Swaps in a minibinder against the DUF3574 domain-containing protein from Rhodoplanes

Target sequence: MLFHGPLLVAGVAAFGAAPGVAQEIVCPAGETRSVVTELFFGRDGGGRRVVTAARWEAFLAHEITPRFPNGLTVIDARGQWRDPAGGRITREATKLVVLVTPADAASGTASRQDRVAAIVDTYKRRFRQKSVLVLTRPACARF

Starting binder sequence: MRVNVKLDDGSRVTYAELYRRGDRAVLQLDVERDGEVQRFIYESSDPAAYDTFAAILRALAAR

The two are predicted to dock like this:
Amino acid sequence: MLFHGPLLVAGVAAFGAAPGVAQEIVCPAGETRSVVTELFFGRDGGGRRVVTAARWEAFLAHEITPRFPNGLTVIDARGQWRDPAGGRITREATKLVVLVTPADAASGTASRQDRVAAIVDTYKRRFRQKSVLVLTRPACARF
Amino acid sequence: MRVNVKLDDGSRVTYAELYRRGDRAVLQLDVERDGEVQRFIYESSDPAAYDTFAAILRALAAR
């Protein structure tokens, strides 16, 4: 006469967690509250490849790695967008860079935001790019 | 799917979608700035691309 099967609370209805409510991520023990930053670097300009493989490797080594030395991921992609003014579709090779940093970085050094801005501004000036799409999200990470 | 996520530069992601086309992962992001919407489509056959794009989509959906 034993009850079988757990009582499934299938309705994990999070009554206090609605979209649009400011919320802080809580990480399991052994994981660090972190910020993931995705940067989408277009490699073309004026219909030609401006950022060659050699130029990319130099930019990665000299501008990105020194600012984020603990590791990063680079994914090759192809991007497409419509130019706002002309309606023209632009297609170009793209490097997607994924950075993971602790959310509580110490004061007294350049913030994560300042370091990302420096990378983006340098990329835009050096390669005459108009924009770099940057996405930022919370995560739990083990370092 | 429809989303509403403000980015650090003041723009806003308003739509996101992930699908496969053959061996490629495809991520669509619609970004609105100053009333103008720009559609970005990123595709990749990199083995890590689908899971990376899926993590982006899940994060946008949770906000």
């Amino acid at each position: 006469m034993l009850f079988h099967g757990p009582l499934l609370v299938a309705g994990v209805a999070a009554f206090g967690a609605a979209p649009g409510v400011a919320q802080e991520i809580v990480c399991p023990a052994g994981e660090t509250r972190s910020v993931v930053t995705e940067l989408f670097f277009g490699r073309d300009g004026g219909g030609r490849r401006v950022v060659t493989a050699a130029r990319w490797e130099a930019f990665l080594a000299h501008e990105i790695t020194p600012r984020f030395p603990n590791g990063l991921t680079v994914i090759d992609a192809r991007g497409q967008w419509r130019d706002p003014a002309g309606g023209r579709i632009t297609r170009e090779a793209t490097k997607l860079v994924v950075l993971v940093t602790p959310a509580d970085a110490a004061s007294g050094t350049a913030s994560r935001q300042d370091r990302v801005a420096a990378i983006v501004d340098t990329y835009k000036r050096r390669f005459r790019q108009k924009s770099v799409l940057v996405l930022t999200r919370p995560a739990c990470a083990r370092f | 799917m429809r989303v509403n996520v403000k980015l650090d530069d003041g723009s806003r992601v308003t739509y996101a979608e992930l699908y496969r086309r053959g061996d490629r992962a495809v991520l669509q992001l619609d970004v609105e700035r100053d009333g103008e919407v720009q559609r970005f489509i990123y595709e990749s056959s990199d083995p890590a691309a689908y899971d990376t794009f899926a993590a982006i989509l899940r994060a946008l959906a949770a906000r």

All structures and binding outcomes described here are computed predictions, and none has been measured.

Trial 1. The binder swap Ala55Glu can be called about neutral for predicted binding. Ala55, in the binder's helix, only grazes target Arg137, and glutamate does no more despite its complementary charge. The pose shifts and binder Glu36 comes to rest against target Pro84, with no net benefit. The starting design remains the running best.

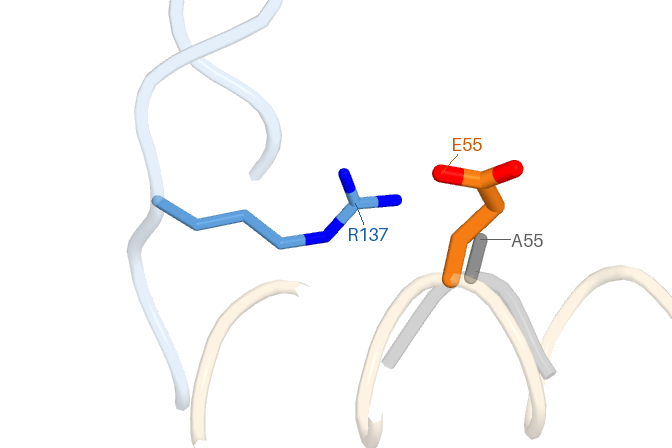
Ala55Glu beside target Arg137, with the old side chain in gray, the new one in orange and target residues in blue. These views use one predicted model apiece and draw its polar contacts as dashes; the text follows the consensus of the predictions, so the two can differ.

Trial 2. In the Ala55Trp variant, the binder's predicted hold on the target is far weaker. Where alanine sits lightly against target Arg137, tryptophan leaves the complex without a reliable pose. The rigid indole is probably too bulky for a site that tolerates the more flexible glutamate. The swap is dropped.

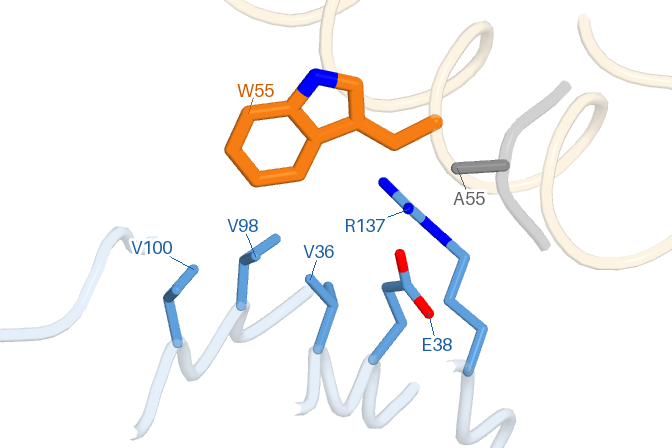
Ala55Trp with target Val36, Glu38, Val98, Val100 and Arg137.

Trial 3. The modelled grip of the Tyr42Asp variant loosens sharply. Tyr42, on the binder's fourth strand, nestles against target Phe40, Gly79, Thr94 and Leu133, whereas the aspartate variant cannot be placed with confidence. A short, charged side chain presumably leaves this largely nonpolar patch unfilled and is costly to bury. Tyrosine stays.

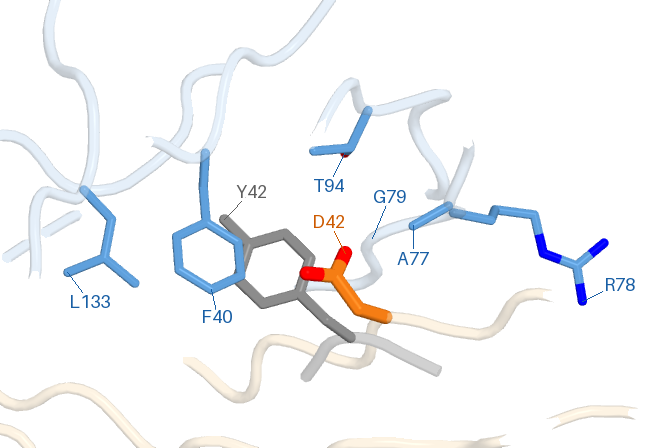
Tyr42Asp among target residues including Phe40, Gly79, Thr94 and Leu133.

Trial 4. With Leu7Val, interaction with the target is expected to be disfavoured. Both side chains reach from the binder's first strand to target Leu135, but the pose shifts with valine. The shorter side chain may keep this contact only at the expense of the fit elsewhere. Leucine is retained.

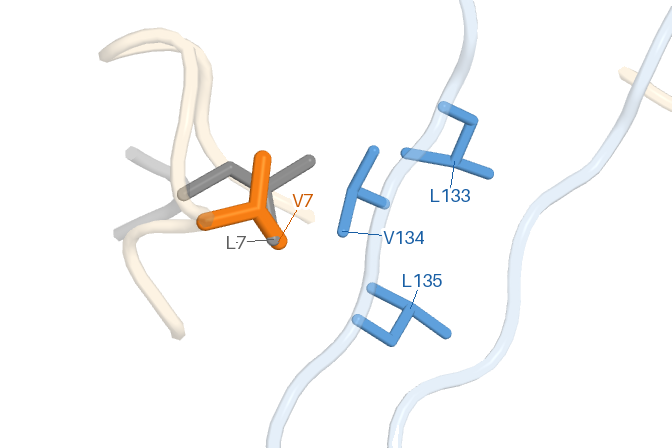
Leu7Val near target Leu133, Val134 and Leu135, with the old binder laid onto the new pose.

Trial 5. For Asp46Val, predicted affinity is lower than that of the running best. Asp46, in the loop between the binder's fourth strand and its helix, lies against target Ile75. Valine keeps that contact and adds target Asp76 in a shifted pose. The extra contact does not account for the loss, which may reflect a loop better suited to aspartate. The swap is set aside.

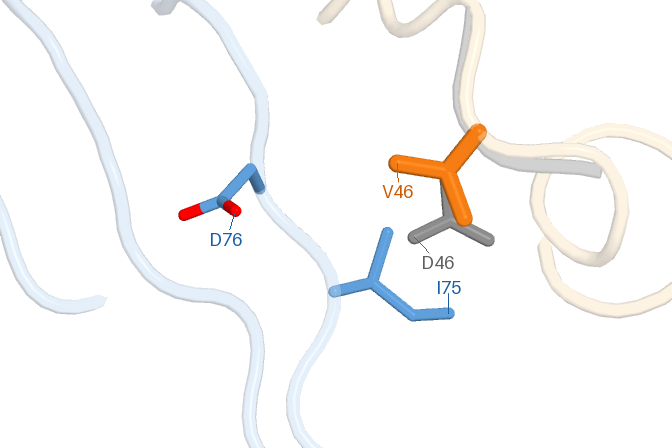
Asp46Val near target Ile75 and Asp76, with the old binder superimposed on the new pose.

Trial 6. Thr52Met is predicted to leave the binder far less able to bind the target. Thr52, in the binder's helix, rests on target Ile75, and no dependable pose emerges with methionine. Although the nearby target surface is largely hydrophobic, a long side chain may not fit where the compact threonine does. The running best is unchanged.

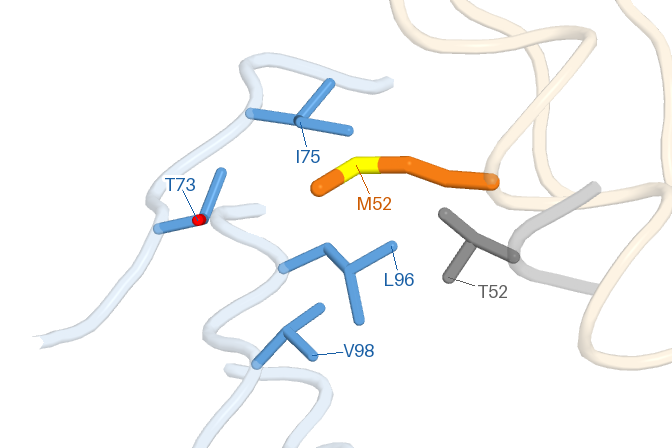
Thr52Met with target Thr73, Ile75, Leu96 and Val98.

Trial 7. Ser44Trp counts as a heavy loss for predicted binding. Ser44, on the binder's fourth strand, forms a hydrogen bond to the backbone of target Asp76 and sits against target Ala77. The variant has no convincing placement, plausibly because tryptophan removes the hydroxyl and wedges a large ring between closely paired strands. Serine is kept.

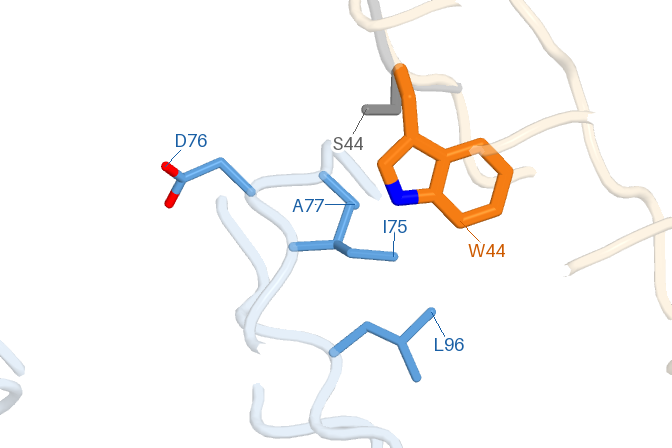
Ser44Trp with target Ile75, Asp76, Ala77 and Leu96.

Trial 8. In the Tyr42Met variant, the binder's computed hold is much weaker. Tyrosine's contacts with target Phe40, Gly79, Thr94 and Leu133 give way to an uncertain pose. Since methionine is nonpolar and, like aspartate, fares badly, the patch seems to need more than hydrophobicity, perhaps the broad, flat shape of a ring. The swap is discarded.

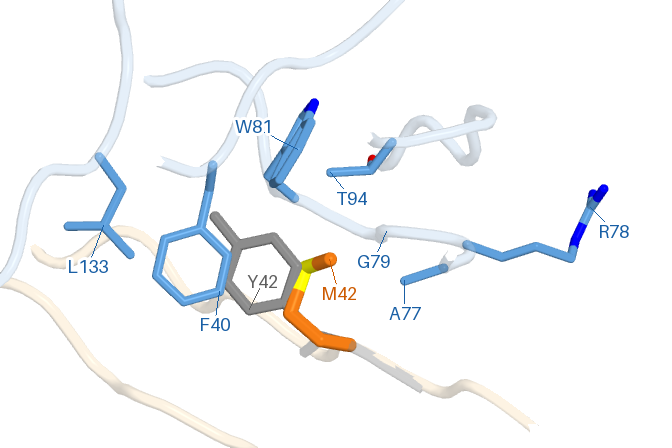
Tyr42Met among target residues including Phe40, Trp81, Thr94 and Leu133.

Trial 9. The predicted grip of the Tyr42Asp + Ala48Tyr variant loosens greatly. Binder Ala48, in the helix, only brushes target Ile75, while binder Tyr42 covers the patch around target Phe40. The pair yields no trustworthy pose. Tyr42Asp does the same alone, so the new tyrosine offers no evident rescue, and its own effect is unknown. Neither swap is kept.

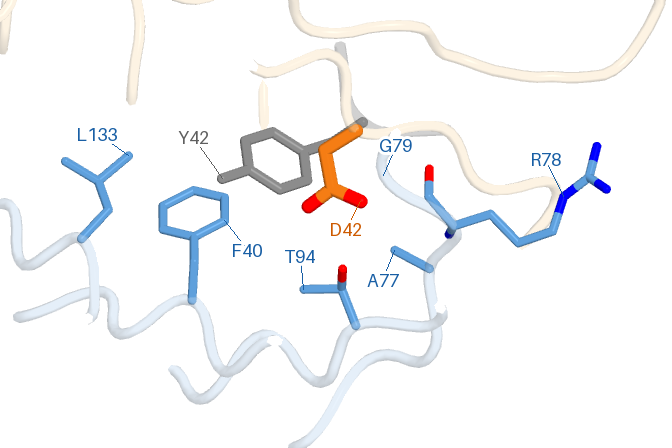
The Tyr42Asp swap among target residues including Phe40, Ala77, Thr94 and Leu133.

Trial 10. With Thr52Ile, interaction with the target is predicted to be favoured. Threonine lies against target Ile75, whereas isoleucine settles on target Val98, and neighbouring binder Phe53 loses its contact with target Leu96. Isoleucine keeps threonine's branch at the beta carbon while replacing the hydroxyl with hydrocarbon, which may suit this nonpolar surface in a way that unbranched methionine does not. This variant becomes the running best.

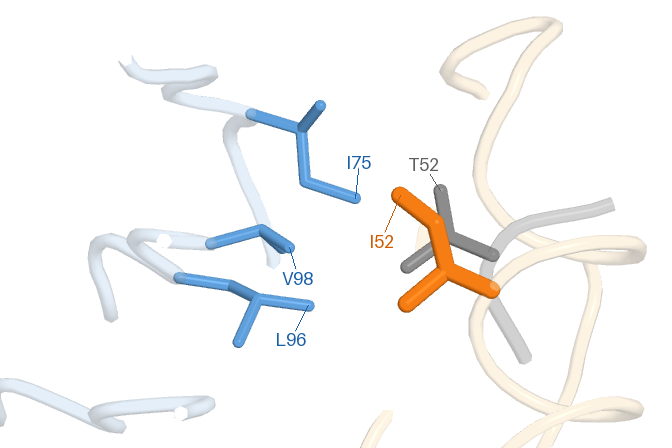
Thr52Ile with target Ile75, Leu96 and Val98.

Trial 11. For Ala55Ser, computed affinity is lower than that of the running best. Serine turns alanine's marginal contact with target Arg137 into a hydrogen bond, so the contacts alone do not explain the decline. Such a bond may gain little in competition with water, and serine generally supports a helix less well than alanine. Alanine stays.

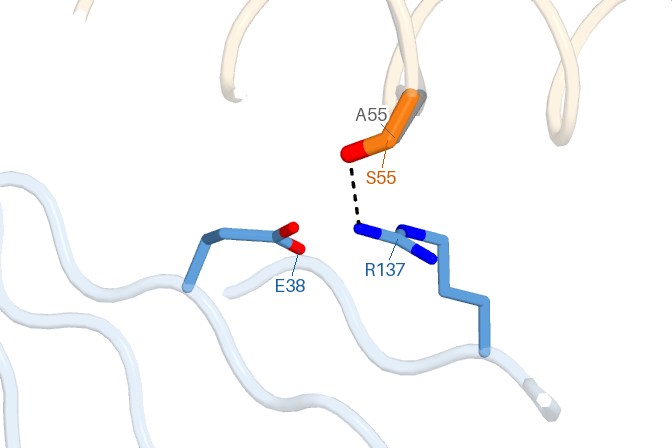
Ala55Ser with target Glu38 and Arg137.

Trial 12. Leu7Tyr is expected to leave the binder less able to bind the target. Leucine fits against target Leu135, but the larger tyrosine hardly meets it, and the pose moves. Together with the valine result, this suggests that the site prefers leucine's size and shape. The swap is not carried forward.

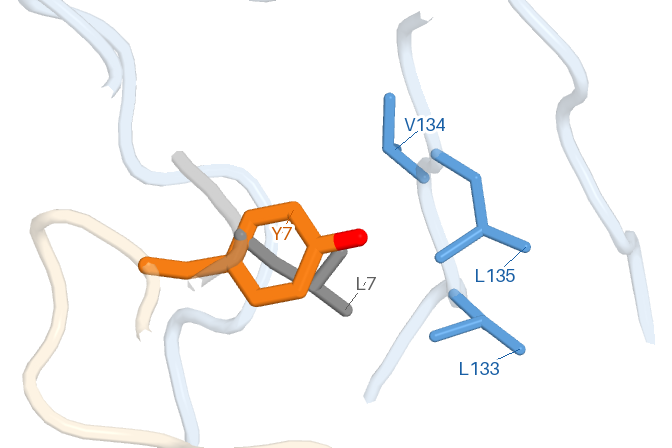
Leu7Tyr with target Leu133, Val134 and Leu135.

Trial 13. Leu29Arg + Phe40Leu amounts to a large loss for predicted binding. Binder Leu29, on the third strand, skims target Leu133 and Leu135, and binder Phe40, on the fourth, leans on target Trp81. The variant cannot be positioned reliably. A charge beside the target leucines could be responsible, as could leucine's fit against target Trp81, but the effects are not separated. Both swaps are dropped.

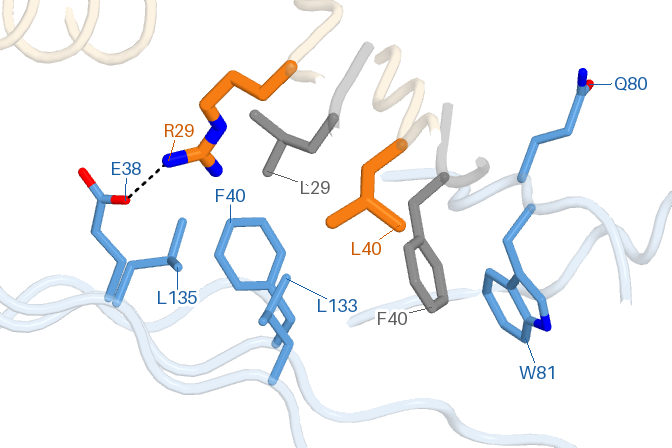
Leu29Arg + Phe40Leu among target residues including Trp81, Leu133 and Leu135.

Trial 14. In the Phe40Arg + Arg63Gln variant, the binder's modelled hold is stronger. Binder residue 40 trades close packing against target Trp81 for light contacts with target Gln80, Trp81, Ser131 and Leu133. At the binder's C terminus, Arg63 only grazes target Thr136 in the running best, and glutamine has no lasting contact. These contacts do not explain the gain, and neither swap can be credited alone. Both join Thr52Ile in the running best.

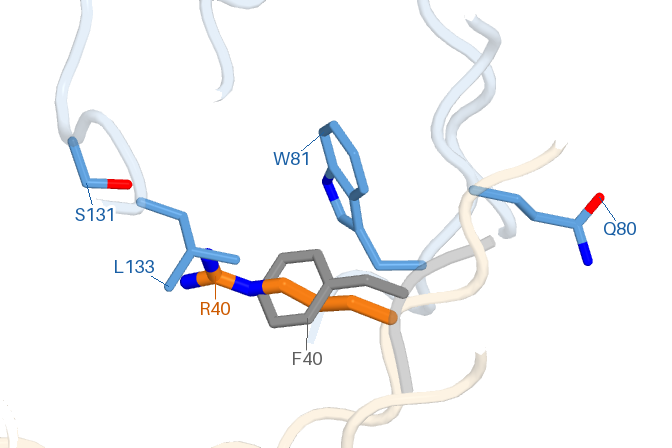
The Phe40Arg swap with target Gln80, Trp81, Ser131 and Leu133.

Trial 15. The computed grip of the Glu36Val + Asp51Asn variant neither tightens nor loosens appreciably. On the binder's fourth strand, valine gives up glutamate's faint contact with target Pro84. In the helix, binder residue 51 has no consistent target partner before or after. Both positions appear peripheral, and the running best stands.

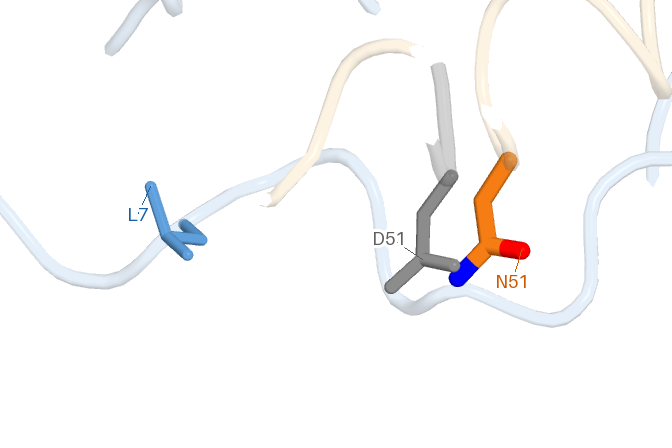
The Asp51Asn swap with target Leu7.

Trial 16. With Gln38Lys, interaction with the target is predicted to be essentially unaffected. Gln38, on the binder's fourth strand, lies along target Trp81 and forms a hydrogen bond to the backbone of target Arg82. Lysine keeps the packing without the bond, which suggests that the bond adds little. Glutamine is retained.

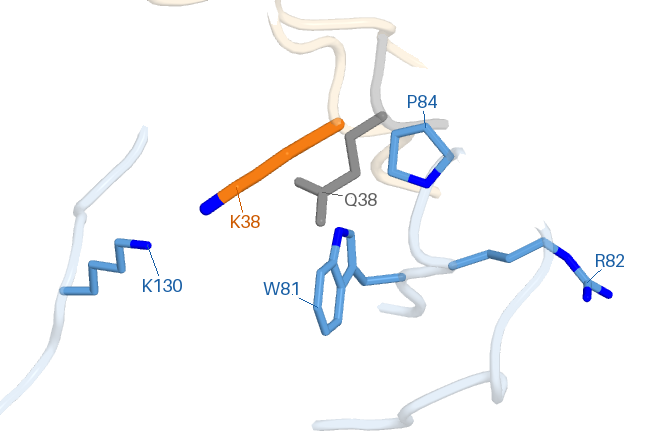
Gln38Lys with target Trp81, Arg82, Pro84 and Lys130.

Trial 17. For Asp46Ile, predicted affinity is far lower than that of the running best. Both residues contact target Ile75, so the contacts offer no explanation. Isoleucine, like valine, is hydrophobic and beta-branched, and either may disturb a loop conformation that aspartate supports. The swap is discarded.

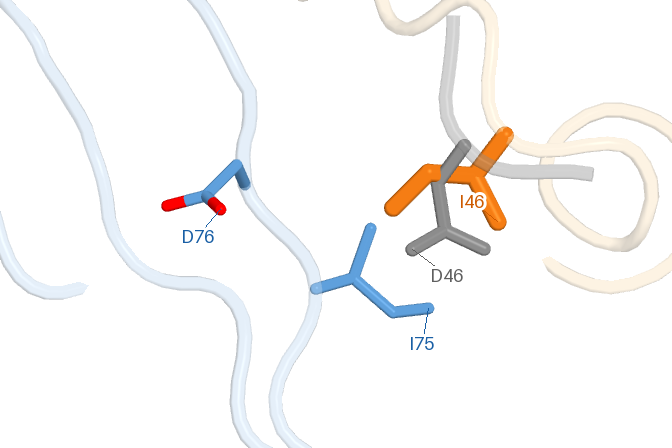
Asp46Ile with target Ile75 and Asp76.

Trial 18. Ala59Gly is predicted to leave the binder better able to bind the target. Removing the methyl group from this helix position reduces packing against target Arg137 to a light touch. Elsewhere, binder Arg40 settles against target Trp81, binder Phe53 regains target Leu96, and binder Gln63 forms a hydrogen bond to the backbone of target Thr136, while binder Ile56 loses target Leu135. Glycine usually destabilises helices, but here it may give this one room to seat better. The swap is kept.

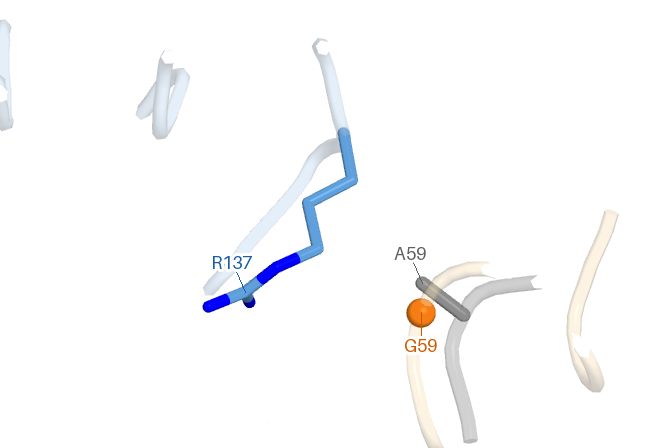
Ala59Gly with target Arg137.

The overall best design is Phe40Arg + Thr52Ile + Ala59Gly + Arg63Gln. Its predicted binding is far better than that of the starting design, and its interface is modelled with confidence.

Final binder sequence: MRVNVKLDDGSRVTYAELYRRGDRAVLQLDVERDGEVQRRIYESSDPAAYDIFAAILRGLAAQ

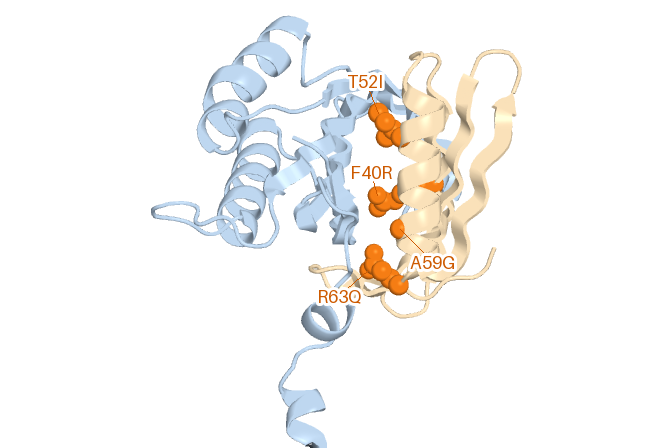
The whole final complex, with the target in pale blue, the binder in pale orange and the side chains that differ from the start as orange spheres.

The predictions favour a binder whose fourth strand pairs with a target strand, through backbone hydrogen bonds from binder Ile41 to target Gln80 and from binder Glu43 to target Arg78, the latter pair also forming a salt bridge. On this binder strand they favour aromatic Tyr42 over the patch formed by target Phe40, Gly79, Thr94 and Leu133, and small, polar Ser44 against the backbone of target Asp76. Beside target Trp81, long polar side chains are accepted: glutamine or lysine at binder position 38, and arginine at 40, which is tested only alongside Gln63.

In the binder's helix, the predictions favour branched, nonpolar Ile52 against target Ile75 and Val98, and glycine at position 59 near target Arg137. Binder Phe53 on target Leu96 and binder Ile56 on target Glu38 and Phe40 complete this face, though neither is varied. Outside the helix, leucine is preferred at binder position 7, against target Leu135, and aspartate in the loop at 46.

Predicted binding suffers with aspartate or methionine at binder position 42, tryptophan at 44 or 55, methionine at 52, valine or isoleucine at 46, valine or tyrosine at 7, and the pair Leu29Arg + Phe40Leu. Serine at 55 is also disfavoured despite its new hydrogen bond, which suggests that a side chain's fit matters more on this target than an added contact.